Nanobody design against a DUF1811 domain-containing protein from Bacillales

The target's sequence: MRYSDMNEIELVKETERLRREAKRKVNEGKFHEVNVLEQKYYFAKSYLMNPEDIEPGTVYHVHGEAGIFKVNFVRGVMAWGYVNNQHPEVAFPIGRLYRPDWSDKGDCNE

The starting nanobody, numbered sequentially along the chain: QVQLQESGGGLVQPGGSLRLSCAASGTIDGPLSMGWYRQAPGKERELVASITPVLNTNYAESVEGRFTISRDNVKNTLYLQMNSLKPEDTAMYYCRDLDTGSWGQGTQVTVSS

Predicted structure:
């Protein structure tokens, strides 16, 4: 089943499964399998997010990449932009993005 | 929830070395990626180094060649080896689980001439 066809409950279960499997494969030293599981995890996570929460013009860090990614636009679950203001424009799943200073969002929805 | 505990900070002379540790504990499938951040007085918190479970590392330009991030996947422990320390490295250093966004409490590093 494609992630785009899954509901929220199915996607949450899939992300939890992928993290558990990735931890097991790390402990077994199977790093090529871990890399595949990480890519699936971030792609599935992207479908749990609202693309409108990714703001064009804002800078993010990207899991597994160096530098700062500045988003130009979001299309579907993919954010397009420039790493370190350098060509070419590249795309990442939005679930692979994280803010440099996450605490500044006022994450207290408590 | 992953719980993160930093240690190893302290006072050191310029040119010196420190090794920071971050122990991850709690109920979890383990973090997929982890990082070290720092916050100097009056500045924003910035990413210093990150490492993936496959040991792919990334560094801020200001620390590349001087700092080394590593991890022990069996112990769920993250390390930052800091060599050739400079006064501008003075900051509170934080461990972060980059997948959940969880932070440690921080450990102070002070480099004083």
């Amino acid at each position: 089943m494609r992630y785009s066809d899954m509901n929220e409950i199915e996607l949450v279960k899939e992300t939890e499964r992928l993290r558990r499997e990735a931890k097991r494969k790390v402990n077994e030293g199977k790093f090529h399998e871990v890399n595949v599981l990480e890519q699936k995890y971030y792609f599935a996570k992207s479908y749990l997010m609202n693309p409108e929460d990714i703001e064009p013009g804002t800078v993010y860090h990207v899991h597994g990449e160096a530098g700062i990614f500045k988003v130009n636009f979001v299309r579907g679950v993919m954010a397009w932009g420039y790493v370190n203001n350098q060509h070419p424009e590249v795309a990442f799943p939005i679930g692979r993005l994280y803010r440099p200073d996450w605490s500044d969002k006022g994450d207290c929805n408590e | 929830q992953v719980q993160l505990q930093e240690s190893g900070g302290g006072l050191v002379q310029p040119g010196g070395s420190l090794r920071l540790s971050c122990a991850a504990s709690g109920t979890i499938d383990g973090p997929l990626s982890m990082g070290w951040y720092r916050q100097a007085p009056g500045k924003e918190r910035e990413l210093v180094a990150s490492i993936t479970p496959v040991l792919n590392t990334n560094y801020a330009e200001s620390v590349e060649g001087r700092f080394t991030i590593s991890r022990d996947n069996v112990k769920n422990t993250l390390y930052l080896q800091m060599n050739s320390l400079k006064p501008e490295d003075t900051a509170m250093y934080y461990c972060r689980d980059l997948d959940t966004g969880s932070w440690g409490q921080g450990t102070q590093v002070t480099v004083s001439s």

All structures and binding outcomes here were computed predictions, and none was measured in an experiment.

The first mutant had valine in place of Asp99 in the binder's CDR3. The aspartate had no assignable contacts, since the starting design had no reliable placement on the target. The mutant ranked lower, so the start remained the incumbent, meaning the best design so far. Its placement was also uncertain, leaving no contacts to explain the result.

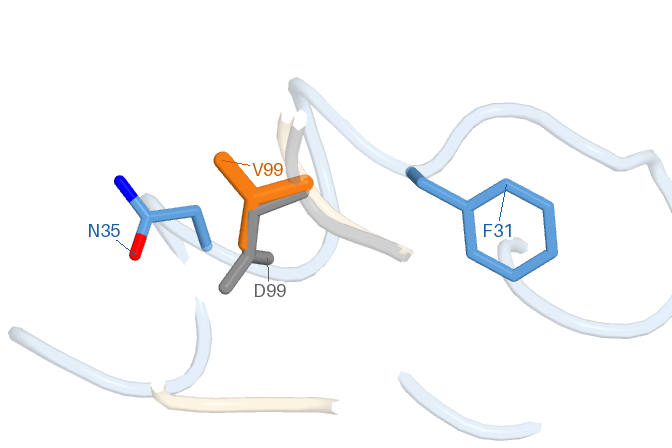
Valine in place of Asp99 near target Phe31 and Asn35, with the old binder laid onto the new pose, the old side chain gray, the new one orange and target residues blue. These views use one predicted model apiece and draw its polar contacts as dashes; only those that persist from model to model count as bonds in the text.

Leucine in place of Pro53 was next combined with isoleucine in place of Asn56, both in CDR2 and still without definable partners. The pair was predicted to be advantageous and became the incumbent. Leu53 settled against the target's helical Ala22, Val26 and Val34, and Ile56 against its loop residue Gly64. Covering nonpolar surface probably helped anchor the binder, though neither replacement was tested alone.

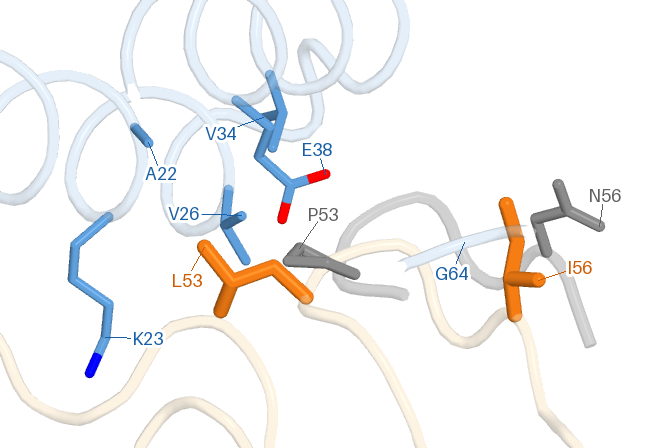
Leucine in place of Pro53 and isoleucine in place of Asn56, with target Ala22, Val26, Val34 and Gly64.

Another CDR2 mutant had serine in place of both Thr52 and Asn58. The threonine had grazed target Glu38, His63 and Gly64, and the asparagine target Glu65, Ala66 and Gly67. Predicted affinity was essentially unchanged, and the incumbent stayed. Ser52 brushed Gly64 and Ser58 rested on Ala66. Binder Asp99 gained bonds to target Tyr41 and Lys45 while Ile56 left Gly64, so gains and losses may have cancelled.

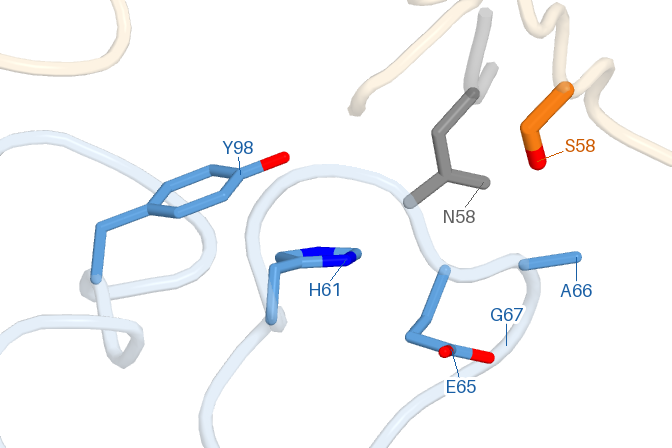
Serine in place of Asn58, with target Glu65, Ala66 and Gly67.

Tyrosine in place of the lightly engaged Thr52 came with leucine in place of Val54, a CDR2 residue lying against target Phe31 and Val34. This mutant came out behind in the prediction and was dropped. It had no dependable pose. Both replacements added bulk, and either might have crowded the interface.

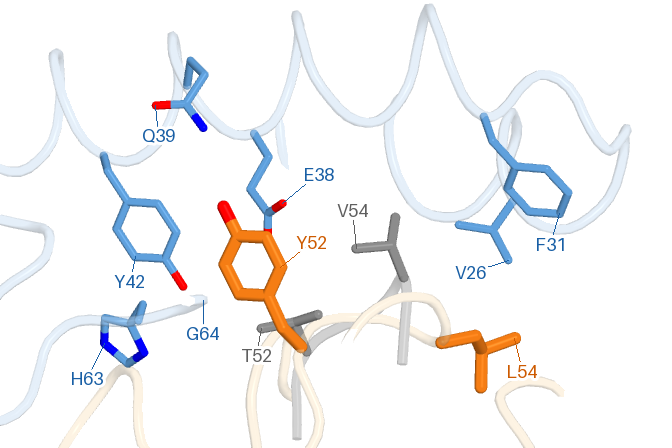
Tyrosine in place of Thr52 and leucine in place of Val54, with target Phe31, Glu38, Tyr42 and His63.

Serine in place of Val54 altered the same contact with target Phe31 and Val34. Predicted affinity increased greatly, making this the new incumbent. Ser54 lay against target Val34 and Asn35 and hydrogen-bonded to Glu38 through both backbone and side chain, while binder Leu53 also reached Glu38. A smaller residue apparently let the loop sit closer to this helix.

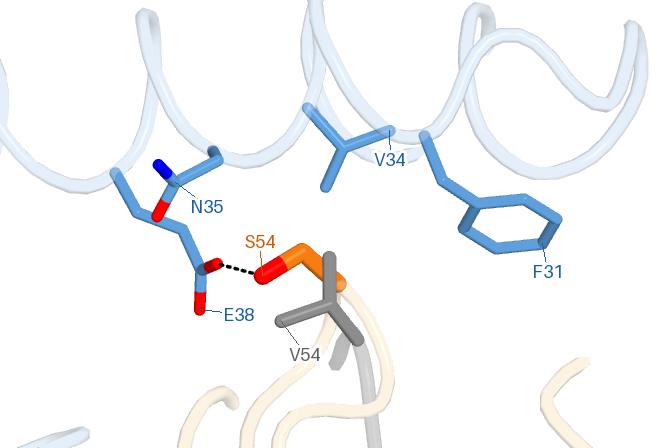
Serine in place of Val54, with target Phe31, Val34, Asn35 and Glu38.

The next mutant had alanine in place of Asp99. In the incumbent, this aspartate formed salt bridges with target Arg19 and Lys45, touched and hydrogen-bonded to Tyr41, and made a backbone hydrogen bond to Lys45. The replacement was predicted to weaken binding and was not kept. Only the backbone bond survived, suggesting that this basic patch favored a negatively charged partner.

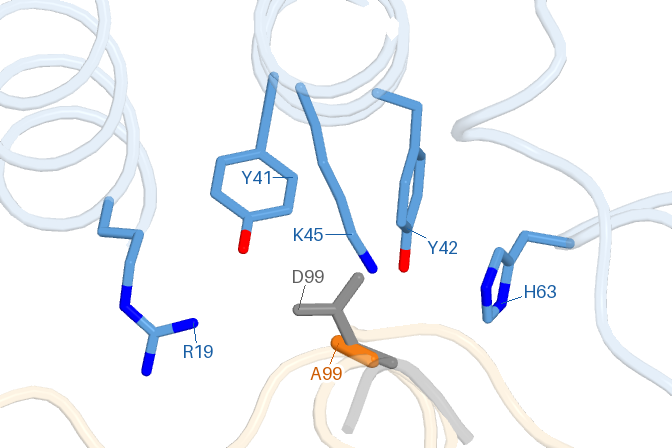
Alanine in place of Asp99, with target Arg19, Tyr41 and Lys45.

Glycine in place of Leu55 removed a CDR2 side chain that leaned on target Phe31. It was predicted to be tolerated, without displacing the incumbent. Gly55 made no lasting contact, and binder Leu53 slipped off target Glu38. The contact with Phe31 therefore seemed to contribute little.

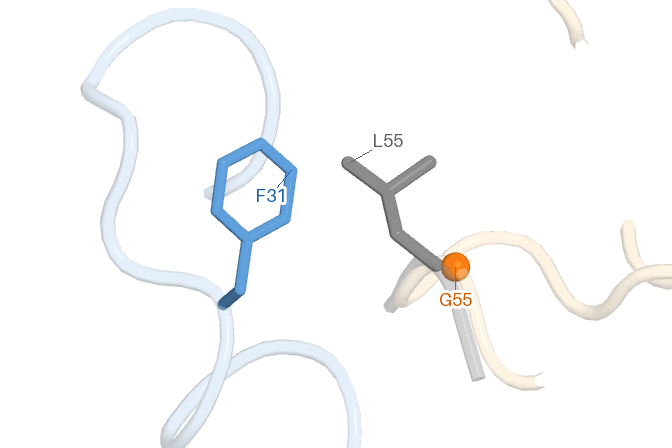
Glycine in place of Leu55, with target Phe31.

In CDR3, tyrosine went in place of Arg96, which had hydrogen-bonded to the backbone of target Arg99. The mutant ranked lower and was set aside. Tyr96 only skimmed target Trp102. Binder Leu98 gained contact with target His63, but Ser33 lost its packing there, and Asp99 lost its salt bridge to target Arg19. A rigid ring probably could not reproduce arginine's long, flexible reach to the backbone.

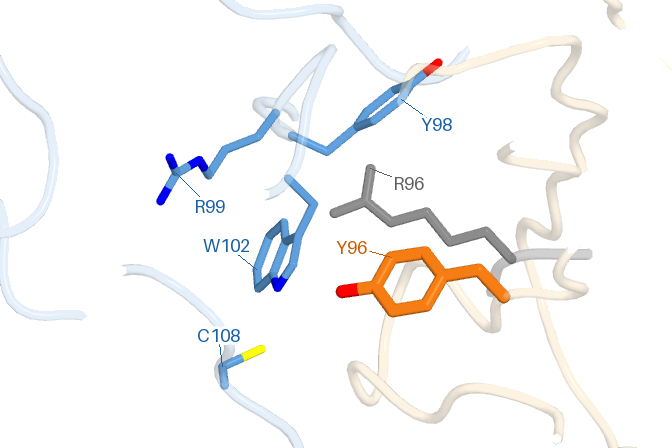
Tyrosine in place of binder Arg96, with target Tyr98, Arg99 and Trp102.

Tyrosine was also tried in place of Ser50, a CDR2 residue in faint contact with target Tyr98. It was predicted to be severely damaging, and the incumbent stood. Tyr50 met target Gly64 and hydrogen-bonded to the backbone of Glu65, but binder Asp29, Ser33 and Ile56 lost their packing against target Arg20, His63 and Gly64, respectively. Such scattered losses suggested that the ring had shifted the whole binder.

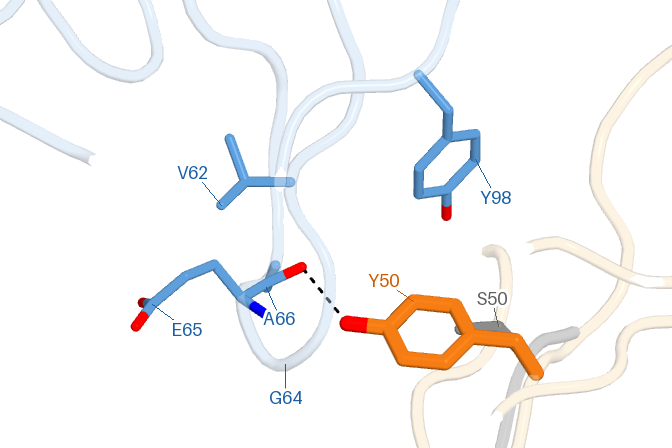
Tyrosine in place of Ser50, with target Gly64, Glu65 and Tyr98.

Arginine in place of Ser33 changed a CDR1 residue that hydrogen-bonded to target Tyr42 and His63 and nestled against the latter. Predicted affinity decreased sharply, and the mutant was discarded. Arg33 touched target Tyr42, His63 and Tyr98 and bonded to the backbone of target Arg96, while binder Thr52 and Asp99 gained contacts. Both of serine's hydrogen bonds were gone, however, so the site probably suited a short polar side chain.

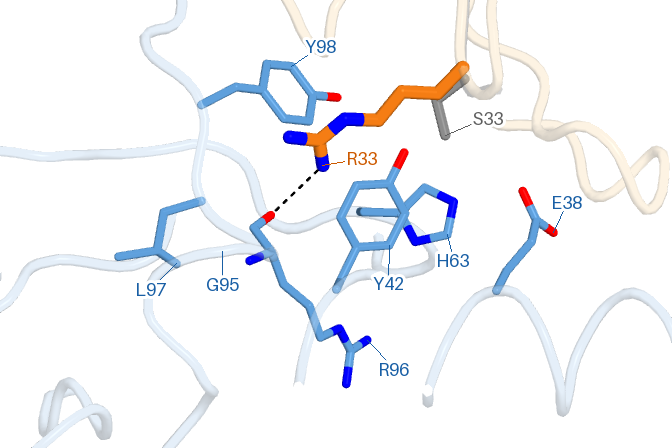
Arginine in place of Ser33, with target Tyr42, His63, Arg96 and Tyr98.

One mutant had glycine in place of both Ser54 and Leu55, which had engaged target Val34, Asn35 and Glu38, and target Phe31, respectively. It ranked about level with the incumbent, which was retained. Gly54 kept the backbone hydrogen bond to Glu38, and Gly55 had no steady partner. Binder Ile56 picked up target Asn35 as Leu53 lost its packing against Glu38. Serine's small size thus seemed more important than its hydroxyl.

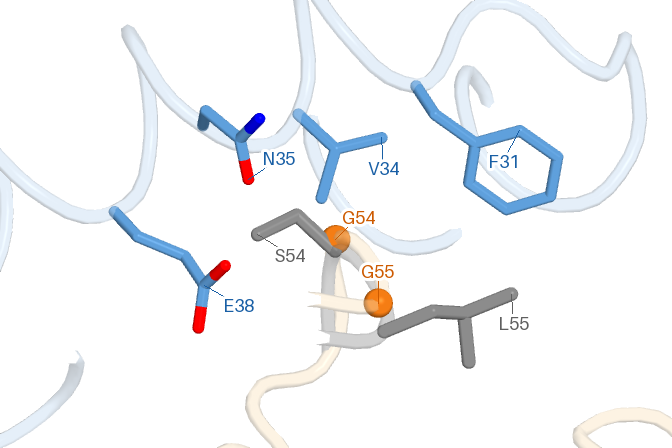
Glycine in place of Ser54 and Leu55, with target Phe31, Val34, Asn35 and Glu38.

Isoleucine in place of Leu53 reshaped a residue that contacted target Ala22, Val26, Val34 and Glu38, with a backbone hydrogen bond to the last. This mutant came out far behind in the prediction and was rejected. Ile53 touched target Lys23, Val26 and Glu38 but no longer Ala22 or Val34. Both it and Ser54 lost their backbone bonds to Glu38, and Ser54 left Val34 and Asn35. New hydrogen bonds from binder Leu47 and Ser50 did not compensate. Isoleucine branches nearer the backbone than leucine, which may have unseated the loop.

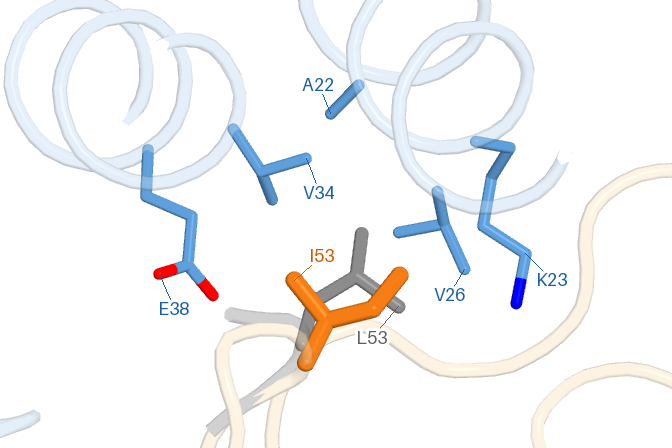
Isoleucine in place of Leu53, with target Ala22, Lys23, Val26, Val34 and Glu38.

Glycine in place of Ser54, the partner of target Val34, Asn35 and Glu38, was then paired with phenylalanine in place of Leu98, a CDR3 residue resting on target Tyr98. The pair was predicted to be tolerated, and the incumbent was unchanged. Gly54 again held the backbone bond to Glu38, and Phe98 reached target His63 as well as Tyr98. The binder's framework gained contacts around target Trp102, but its Glu46 approached the like-charged target Asp101, and Ser33 lost its hydrogen bond to His63. These and other shifts may have balanced out.

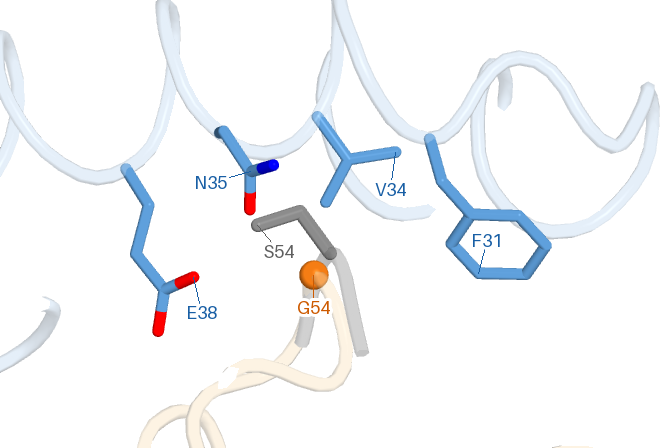
Glycine in place of Ser54, with target Val34, Asn35 and Glu38.

Valine in place of Ser54, which bonded to target Glu38, came with serine in place of Ile56, which lay on target Gly64. Together they were predicted to weaken binding greatly and were not adopted. Val54 returned to target Phe31 and Val34 without bonding to Glu38, and Ser56 hydrogen-bonded to the backbone of Gly64. Binder Leu53 and Leu55 lost packing, while the framework gained contacts with target Pro100 and Trp102. The earlier comparison of valine with serine suggested that Val54 could explain the drop, leaving the effect of Ser56 unresolved.

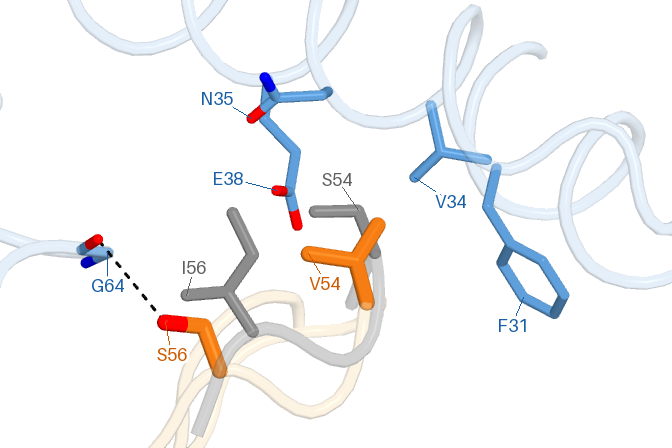
Valine in place of Ser54 and serine in place of Ile56, with target Phe31, Val34, Glu38 and Gly64.

In CDR1, tyrosine went in place of Asp29, which had touched target Arg20. The mutant ranked higher and took over as the incumbent. Tyr29 spread across target Arg19, Arg20 and Lys23, whose long side chains can offer an aromatic ring both hydrocarbon surface and cation–π interactions. This apparently outweighed the loss of binder Leu32's contact and Asp99's salt bridge with Arg19, and of binder Asn76's hydrogen bond to Lys23.

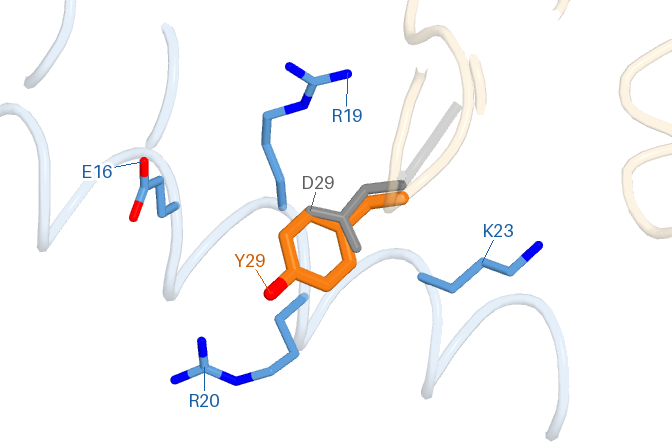
Tyrosine in place of Asp29, with target Arg19, Arg20 and Lys23.

Glutamate in place of Tyr29, the ring on target Arg19, Arg20 and Lys23, was combined with histidine in place of Ser54, beside target Val34, Asn35 and Glu38. The combination was predicted to be strongly damaging and was not kept. Glu29 touched only the two arginines. His54 retained serine's partners and bonds, adding contact with target Phe31 and a hydrogen bond to Asn35, so its contacts did not explain the drop. The missing ring, the extra bulk at position 54, or both could have been responsible.

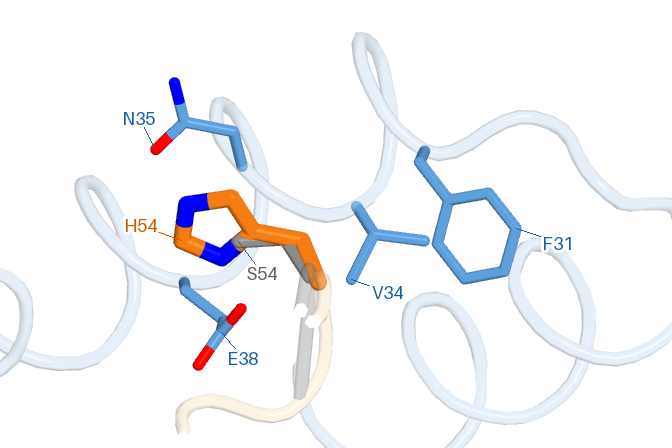
Histidine in place of Ser54, with target Phe31, Val34, Asn35 and Glu38.

The best design overall carried Tyr29, Leu53, Ser54 and Ile56. It ranked far higher than the start and had a confidently predicted interface.

Its sequence: QVQLQESGGGLVQPGGSLRLSCAASGTIYGPLSMGWYRQAPGKERELVASITLSLITNYAESVEGRFTISRDNVKNTLYLQMNSLKPEDTAMYYCRDLDTGSWGQGTQVTVSS

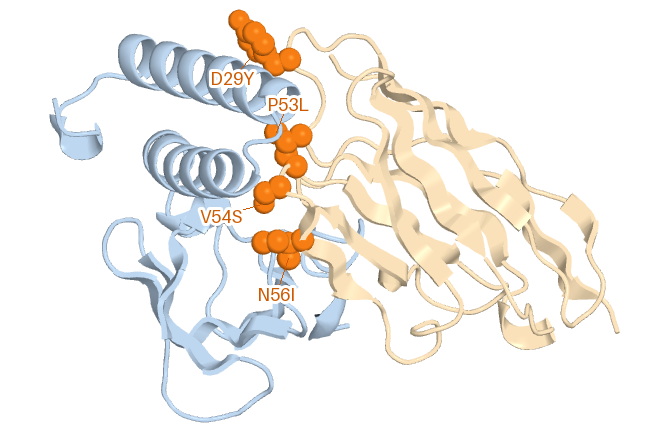
The whole final complex, with the target pale blue, the binder pale orange and side chains that differ from the start as orange spheres.

The predictions favored a binder with leucine at 53 against target Ala22, Val26 and Val34, followed by serine or glycine at 54, whose backbone could bond to target Glu38. They preferred tyrosine to aspartate at 29, over the target's basic Arg19, Arg20 and Lys23. They also favored keeping the binder's short polar Ser33 at target Tyr42 and His63, its Arg96 at the backbone of target Arg99, and its acidic Asp99 at target Tyr41 and Lys45. Binder Ile56 covered target Gly64, though its own contribution was never isolated, and the side chain at 55 appeared dispensable.

The predictions argued against tyrosine at 50 or 96, arginine at 33, isoleucine at 53, and alanine or valine at 99. At 54 they disfavored valine, and every mutant with a still larger residue there also ranked lower, although always alongside a second replacement.